# Nanobody mutations at the surface of IscX

The target is the FeS assembly protein IscX from Pseudoalteromonas denitrificans: MRVSIYLLLSIWLATIFTIEDERFRQNNMGLHWTDSFGIAESLCDKYSEQDPSRIRFTQLRNLVLSLDEFDDDPEHCGERVLEAIQQAWIDEVRE

The starting nanobody, numbered sequentially along its chain: QVQLQESGGGLVQAGGSLRLSCAASGNIYSIEAMGWYRQAPGKEREFVAAIVSNGKAHYADSVKGRFTISRDNAKNTVYLQMNSLKPEDTAVYYCASDFGDYWGQGTQVTVSS

This is the structural model for those sequences.
């Protein structure tokens, strides 16, 4: 039984490309403004001493924009989005 | 009450650089983010850059890689370093606190071809 060196190299190269493609996709997984639950989990983990029911929306926006995993346009933030994030954060803390 | 004062605008040839400054005074302890907007004649004011309390910076797509925002907390001053300027960057540049709670008077930037 003979296996061509080019076949083995082709399999090895395809494996390397697959591994690198997966790492690239993982690095592009960021939170967006509409990811209210994911944002709330990150806020709860990072700002455990902050009371989410007493926060002003300008402070909330700043905290979200400060999360390392957040990757969205700061101008895509609206009042309805901030309300959803705040409510999800309140809900997360009450658990 | 917060007062914001911009400086550093002027006339520059395309490909050149300028550095804008924004000094904050007054009740500055409530400021969490500082940023820059710009408005060209006949157009709406648009976001350029912001720096948040932990030092993370955000940029409009049109300026990424060319502009850099930084903050000097000791001076209560925010800077916008603008490199590789294009005629399309011509506008009045406004400093803003907390994405628009307070505004400066604006400084003109003109990029000639």
């Amino acid at each position: 039984m003979r296996v061509s060196i080019y076949l083995l190299l082709s399999i090895w190269l395809a494996t390397i490309f697959t591994i690198e493609d997966e790492r690239f996709r993982q690095n592009n997984m960021g939170l967006h403004w509409t990811d209210s639950f994911g944002i709330a989990e990150s806020l709860c983990d990072k700002y455990s001493e902050q009371d989410p029911s007493r926060i002003r929306f300008t402070q909330l926006r700043n905290l979200v924009l400060s999360l390392d995993e957040f990757d969205d346009d700061p101008e895509h933030c609206g009042e309805r989005v901030l309300e959803a994030i705040q409510q999800a954060w309140i809900d997360e803390v009450r658990e | 009450q917060v007062q914001l004062q911009e400086s550093g605008g002027g006339l520059v040839q395309a490909g050149g650089s300028l550095r804008l400054s924004c000094a904050a005074s007054g009740n500055i302890y409530s400021i969490e983010a500082m940023g820059w907007y710009r408005q060209a004649p006949g157009k709406e004011r648009e976001f350029v850059a912001a720096i948040v309390s932990n030092g993370k910076a955000h940029y409009a797509d049109s300026v990424k890689g060319r502009f850099t925002i930084s903050r000097d907390n000791a001076k209560n001053t925010v800077y916008l370093q603008m490199n590789s300027l294009k005629p399309e960057d011509t506008a009045v540049y406004y400093c803003a606190s907390d994405f628009g709670d307070y505004w400066g008077q604006g400084t003109q930037v003109t990029v000639s071809s």

All structures and binding outcomes here are in silico predictions from a model, not measurements.

## K56R

We begin in the nanobody's CDR2, changing Lys56 to arginine. The starting design has no reliable pose, so we cannot say what the lysine touches.

Predicted binding is improved. Arg56 hydrogen-bonds to the backbone of target Leu65, Leu67 and Phe70, plausibly offering its donors to carbonyls where a helix ends. This becomes the parent sequence, our best so far and the basis for comparison.

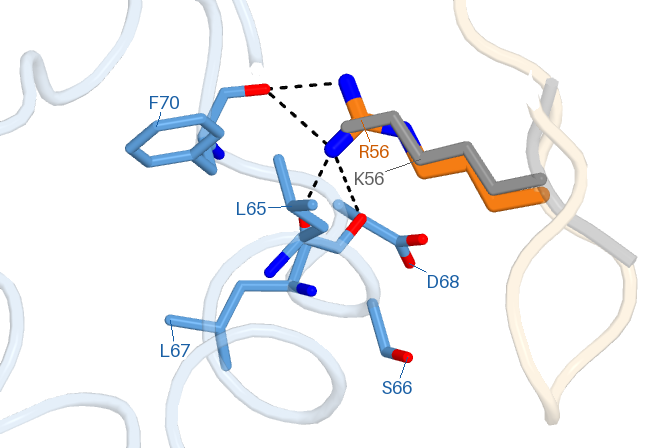
K56R near target Leu65, Leu67 and Phe70, with the old side chain gray, the new one orange and target residues blue. Each close-up shows one of several predicted models, with close polar atoms joined by dashes; the text counts only contacts that most of the models share.

## S30A, V52I and F99I

Ser30 in CDR1 grazes the target's own Arg56. Val52 in CDR2 rests against target Leu65 and Ser66, and Phe99 in CDR3 against Arg61, Leu65 and Pro74.

Mutating all three brings a large predicted loss, with no dependable pose. Crowding at 52 or losing the ring at 99 could be responsible.

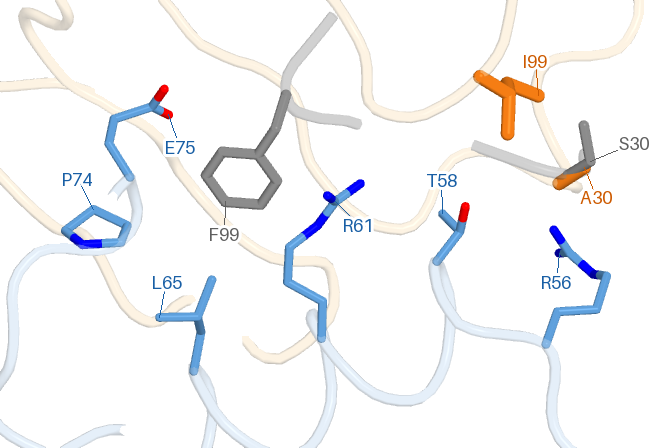
F99I and S30A overlaid on the parent's pose, near target Arg56, Arg61, Leu65 and Pro74.

## E32D, V52G and N54S

Here three side chains shrink. Glu32 in CDR1 lies against target Gln59 and Asn62, Val52 against Leu65 and Ser66, and Asn54 in CDR2 touches Ser66 and hydrogen-bonds to its backbone.

The modelled interaction gets much weaker, and the pose becomes uncertain. Together, the shorter residues may leave too little contact.

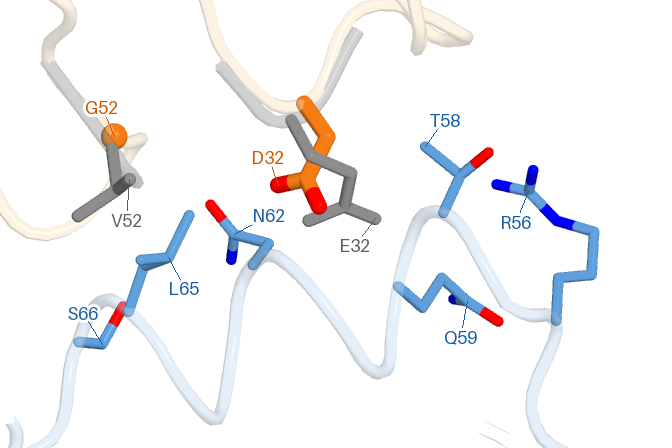
E32D and V52G overlaid on the parent's pose, near target Gln59, Asn62, Leu65 and Ser66.

## D98T

Now consider Asp98 in CDR3, which touches target Thr58 and makes a backbone hydrogen bond with Arg61.

Threonine is predicted to be highly damaging, leaving no trustworthy pose. Losing the charge or adding a branch near the backbone may disturb the loop.

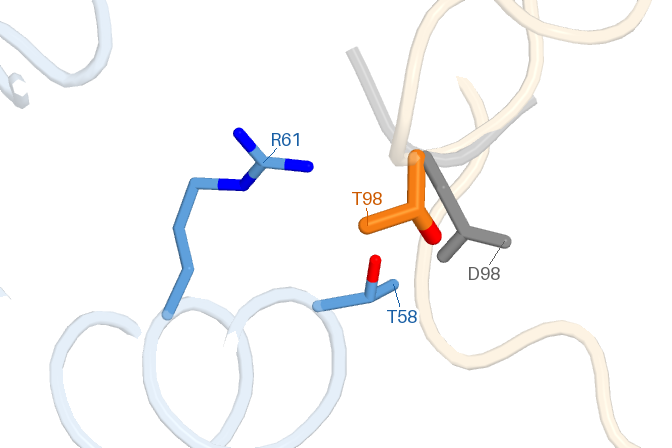
D98T overlaid on the parent's pose, near target Thr58 and Arg61.

## R56V

The nanobody's Arg56, bonded to the backbone of target Leu65, Leu67 and Phe70, becomes valine.

This design is far inferior by the score and has no settled pose. Valine's short side chain has no hydrogen-bond donor, which probably explains it.

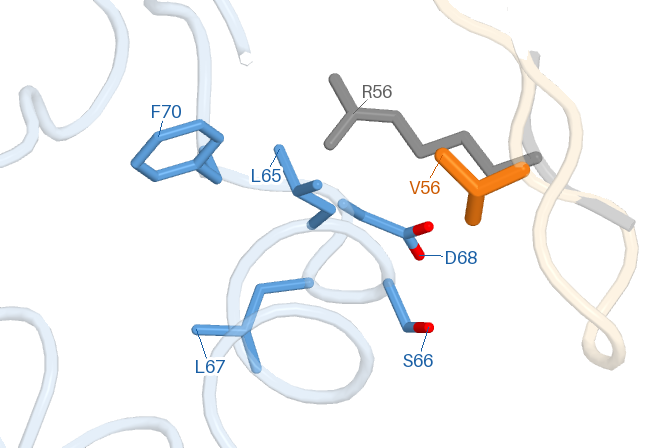
R56V overlaid on the parent's pose, near target Leu65, Leu67 and Phe70.

## E32Q

Glu32 sits against target Gln59 and Asn62. Glutamine keeps its shape while removing its charge.

Predicted binding is reduced, and the pose is no longer reliable. The carboxylate seems to matter, although the parent's contacts don't show why.

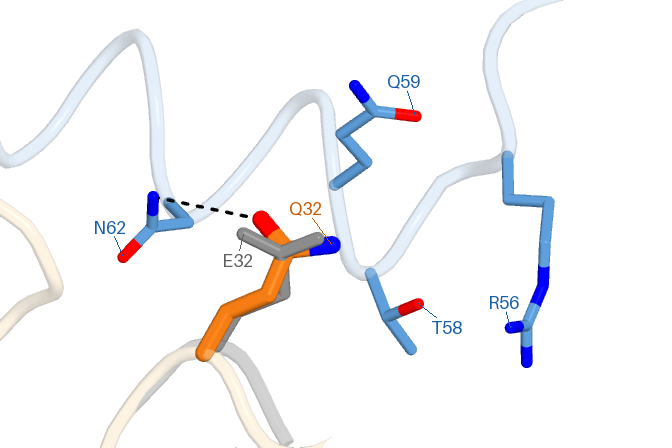
E32Q near target Gln59 and Asn62.

## V52N

Next, Val52 gives way to polar asparagine at its contact with target Leu65 and Ser66.

We see a large predicted loss, and the model cannot place the nanobody with confidence. An amide may lack hydrogen-bond partners beside the leucine.

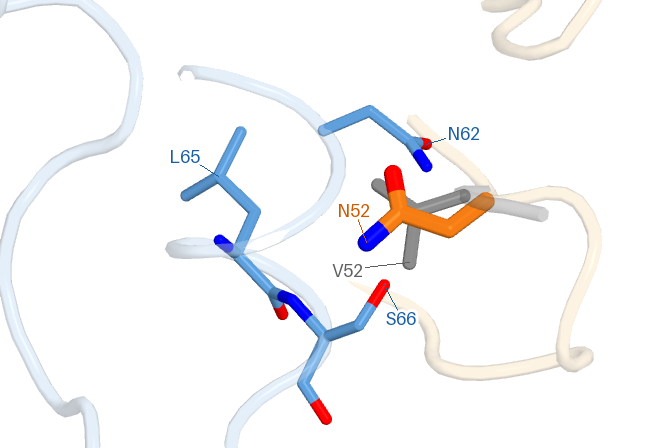
V52N overlaid on the parent's pose, near target Leu65 and Ser66.

## H58Y

His58 in CDR2 hydrogen-bonds to the backbone of target Leu65 and leans on Leu65 and Pro74. We exchange it for tyrosine.

The modelled interaction gets much stronger. Tyr58 makes the same contacts, so perhaps its larger ring simply covers the leucine and proline better while still supplying a donor. It joins the parent sequence.

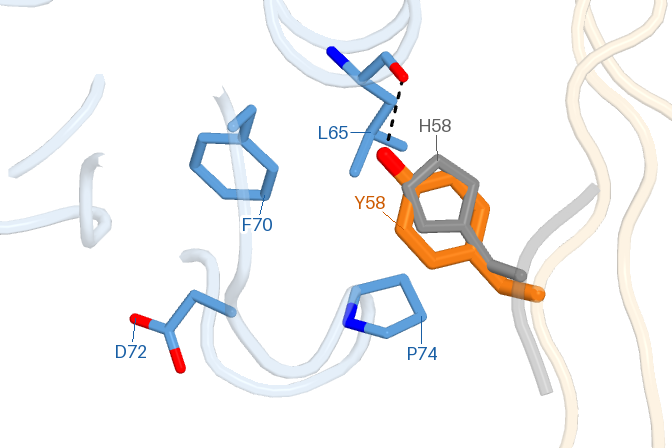
H58Y near target Leu65, Phe70 and Pro74.

## S53F

Ser53 in CDR2 hydrogen-bonds to target Asn62, with both side-chain and backbone bonds. What happens with phenylalanine?

Predicted binding is sharply reduced. Phe53 reaches target Leu63 and Ser66 but loses those bonds, while the nanobody's Asp98 gains a bond to Asn62 and leaves Thr58. In this setting, the new packing apparently fails to repay what is lost.

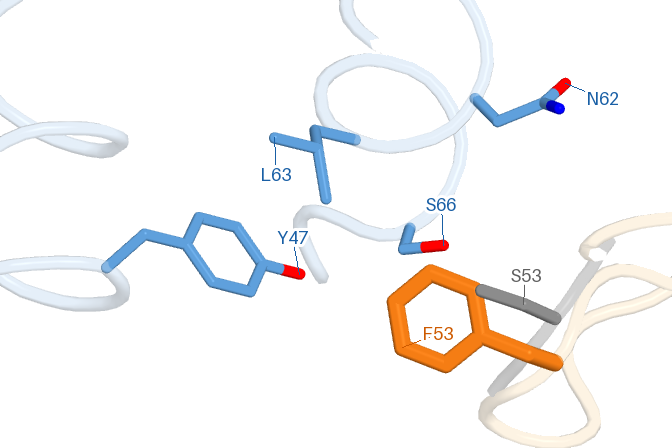
S53F near target Asn62, Leu63 and Ser66.

## A33S, R56K and D101I

Ala33 in CDR1 only brushes target Asn62, as Asp101 in CDR3 does Thr58. The nanobody's Arg56 now bonds to the backbone of Leu67 and Phe70.

The combination is predicted to be advantageous. Lys56 keeps both bonds, Ser33 still brushes Asn62, Ile101 finds no lasting contact, and Asp98 leaves Thr58. These contacts don't explain the gain or single out a mutation. All three enter the parent sequence.

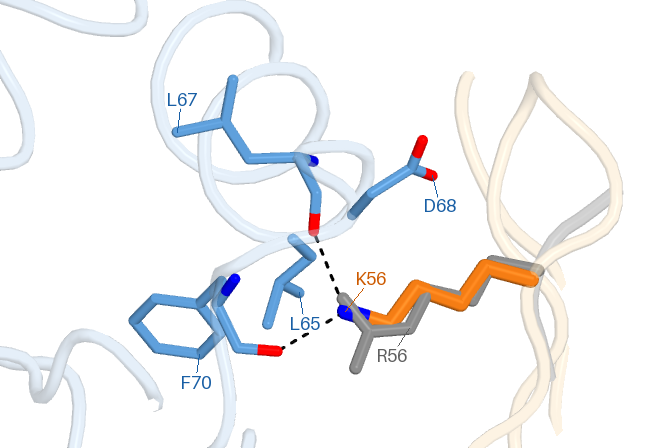
R56K near target Leu67 and Phe70.

## N54S

This design shortens only Asn54, which touches target Ser66 and bonds to its backbone.

Predicted binding is essentially unchanged. Ser54 keeps the contact without the hydrogen bond, suggesting that this bond contributes little. The parent sequence retains asparagine.

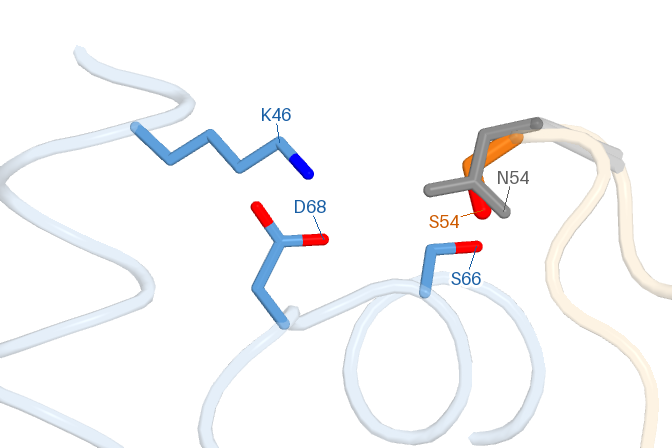
N54S near target Lys46, Ser66 and Asp68.

## S33D, V52M and N54L

Ser33, just touching target Asn62, acquires a charge. Val52, against Leu65 and Ser66, lengthens, and Asn54, bonded to Ser66, becomes nonpolar.

The result is far inferior by the score, with no reliable pose. Crowding against the helix or an acid beside the nanobody's Glu32 might contribute.

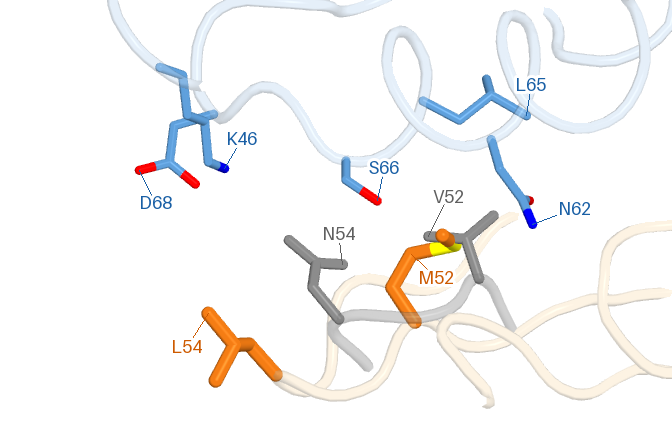
V52M and N54L near target Leu65 and Ser66.

## S33P, S53N and Y58H

Ser33 brushes target Asn62, and Ser53 hydrogen-bonds to it. Tyr58 bonds to the Leu65 backbone and covers Leu65, Phe70 and Pro74.

Replacing them is predicted to be severely damaging, and the pose is uncertain. Undoing the favorable tyrosine mutation likely contributes, though proline could also distort CDR1.

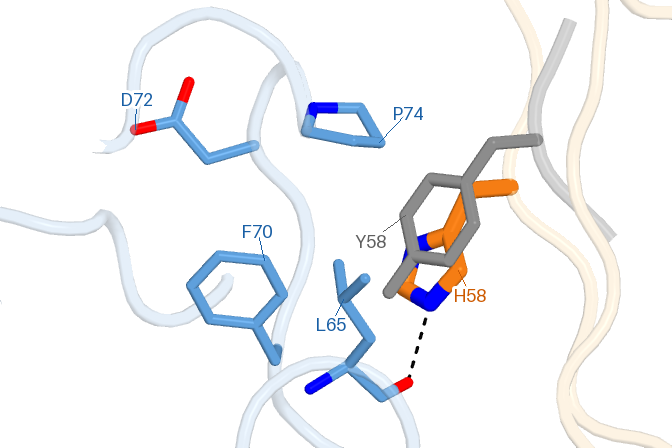
Y58H near target Leu65, Phe70 and Pro74.

## E32T, S53A and K56S

Three polar residues get smaller: Glu32 beside target Gln59 and Asn62, Ser53 bonded to Asn62, and Lys56 bonded to the Leu67 and Phe70 backbone.

The modelled interaction gets far weaker and has no dependable pose. Two charges and a hydroxyl disappear from their positions together, so we cannot apportion the loss.

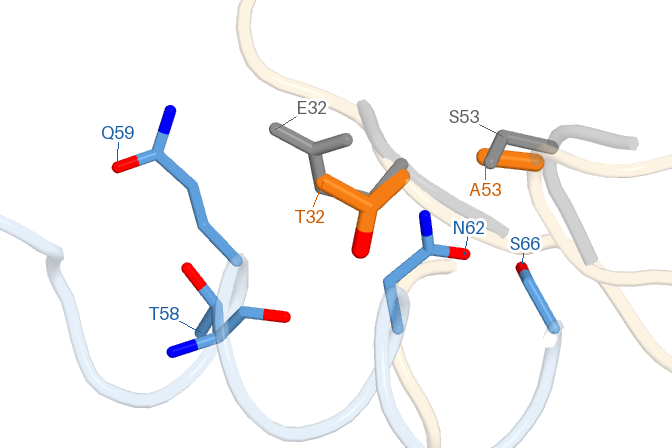
E32T and S53A overlaid on the parent's pose, near target Gln59, Asn62 and Ser66.

## K56M

Lys56 reaches the backbone of target Leu67 and Phe70. Methionine offers similar length without the charged tip.

There is a large predicted loss, and no convincing pose. Taken with the valine result, this suggests that position 56 needs a positively charged donor as well as reach.

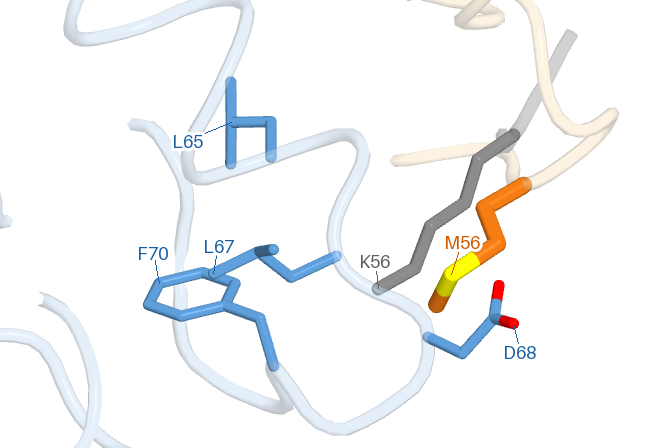
K56M near target Leu67, Asp68 and Phe70.

## V52A

We trim Val52, still against target Leu65 and Ser66, to alanine.

The mutation is predicted to be tolerated, scoring about the same. Ala52 touches only Leu65, while the nanobody's Asn54 gains a hydrogen bond to Ser66, perhaps compensating. A small nonpolar residue seems sufficient. Valine stays in the parent sequence.

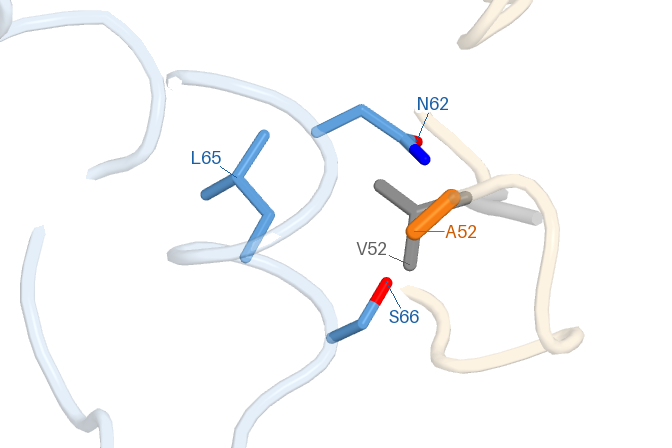
V52A near target Leu65 and Ser66.

## S53F, F99W and I101L

Ser53 hydrogen-bonds to target Asn62, Phe99 lies against Arg61, Leu65 and Pro74, and Ile101 has no consistent target contact.

With all three mutated, predicted binding is improved. Trp99 keeps the aromatic contacts and adds a hydrogen bond to Asn62, as do the nanobody's Glu32, Ser33 and Asp98. Phe53 rests on Asn62, Leu63 and Ser66, Val52 leaves Leu65, and Leu101 still has no steady contact.

Recall that S53F alone was a predicted loss in an earlier parent. The bonds now surrounding Asn62 may make up for the serine, but no single mutation can take the credit. All three pass into the parent sequence.

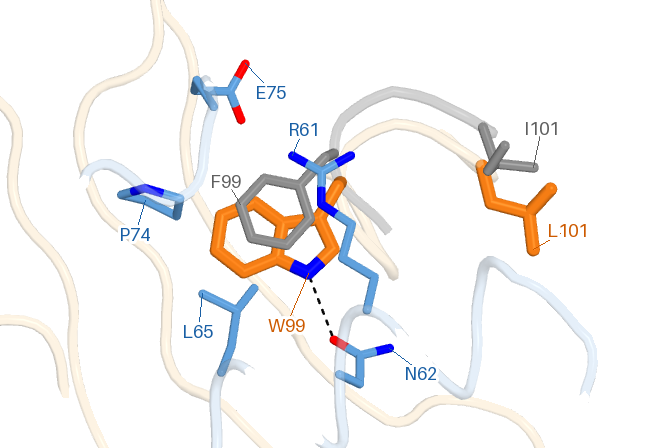
F99W and I101L near target Arg61, Asn62, Leu65 and Pro74.

## S33Y, N54L and Y58A

Each of these residues makes a hydrogen bond: Ser33 to target Asn62, Asn54 to the Ser66 backbone, and Tyr58 to the Leu65 backbone. Tyr58 also covers Leu65, Phe70 and Pro74.

This design is much inferior by the score, with no reliable placement. Removing the ring at 58 is a likely contributor, and bulk at 33 may add to it.

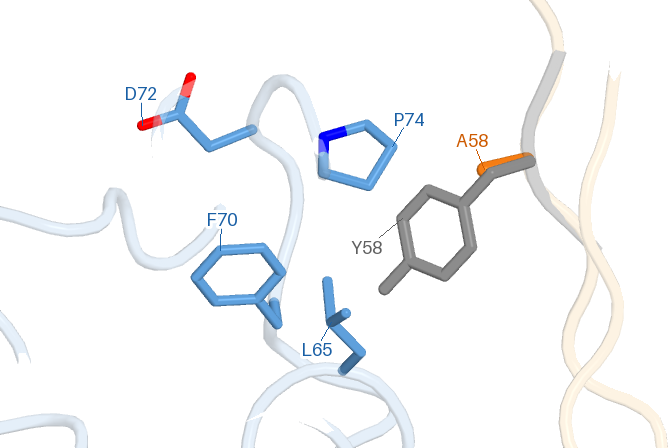
Y58A overlaid on the parent's pose, near target Leu65, Phe70 and Pro74.

## D98V

Asp98, now hydrogen-bonded to target Asn62, becomes valine.

Predicted binding is greatly reduced. Val98 loses that bond and only grazes target Glu75. The nanobody's Glu32 leaves Gln59, while Val52 regains Leu65. Both threonine and valine fare badly here, pointing to a need for the carboxylate or a dislike of branching.

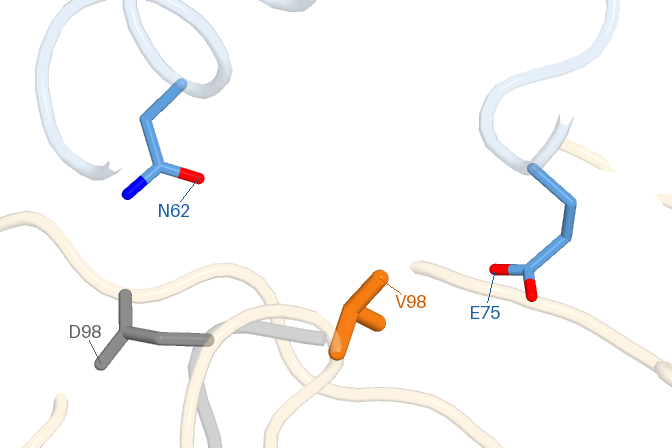
D98V near target Asn62 and Glu75.

## The resulting design and what IscX asks of a binder

The best design overall carries A33S, S53F, H58Y, F99W and D101L, with position 56 back at lysine. It has a confidently modelled interface and a large predicted gain over the start.

Its sequence is: QVQLQESGGGLVQAGGSLRLSCAASGNIYSIESMGWYRQAPGKEREFVAAIVFNGKAYYADSVKGRFTISRDNAKNTVYLQMNSLKPEDTAVYYCASDWGLYWGQGTQVTVSS

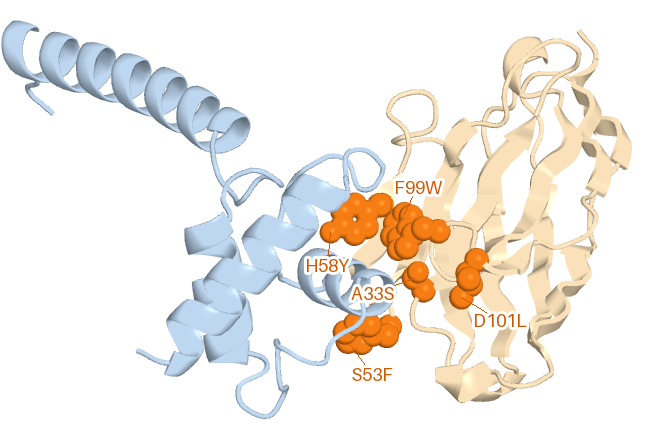
The whole final complex, with the target pale blue, the nanobody pale orange and side chains that differ from the start as orange spheres.

The predictions favor a binder that surrounds target Asn62 with hydrogen-bonding groups, here Glu32, Ser33, Asp98 and Trp99, keeping the acids at 32 and 98. They favor aromatic rings over target Leu65 and Pro74, supplied by Tyr58 and Trp99, with tyrosine giving the clearest single gain. The nanobody's framework extends this patch, Phe47 meeting Pro74 and Glu75 and Tyr37 bonding to Glu75, though neither was varied.

At nanobody position 56, the model prefers lysine or arginine, long positive donors that reach the backbone of target Leu67 and Phe70. Position 52 suits valine or alanine, 54 accepts asparagine or serine, and phenylalanine at 53 appears to depend on its neighbors.

By these predictions, the things to avoid are uncharged replacements at 32, 56 and 98, a polar amide at 52, and a smaller side chain at 58.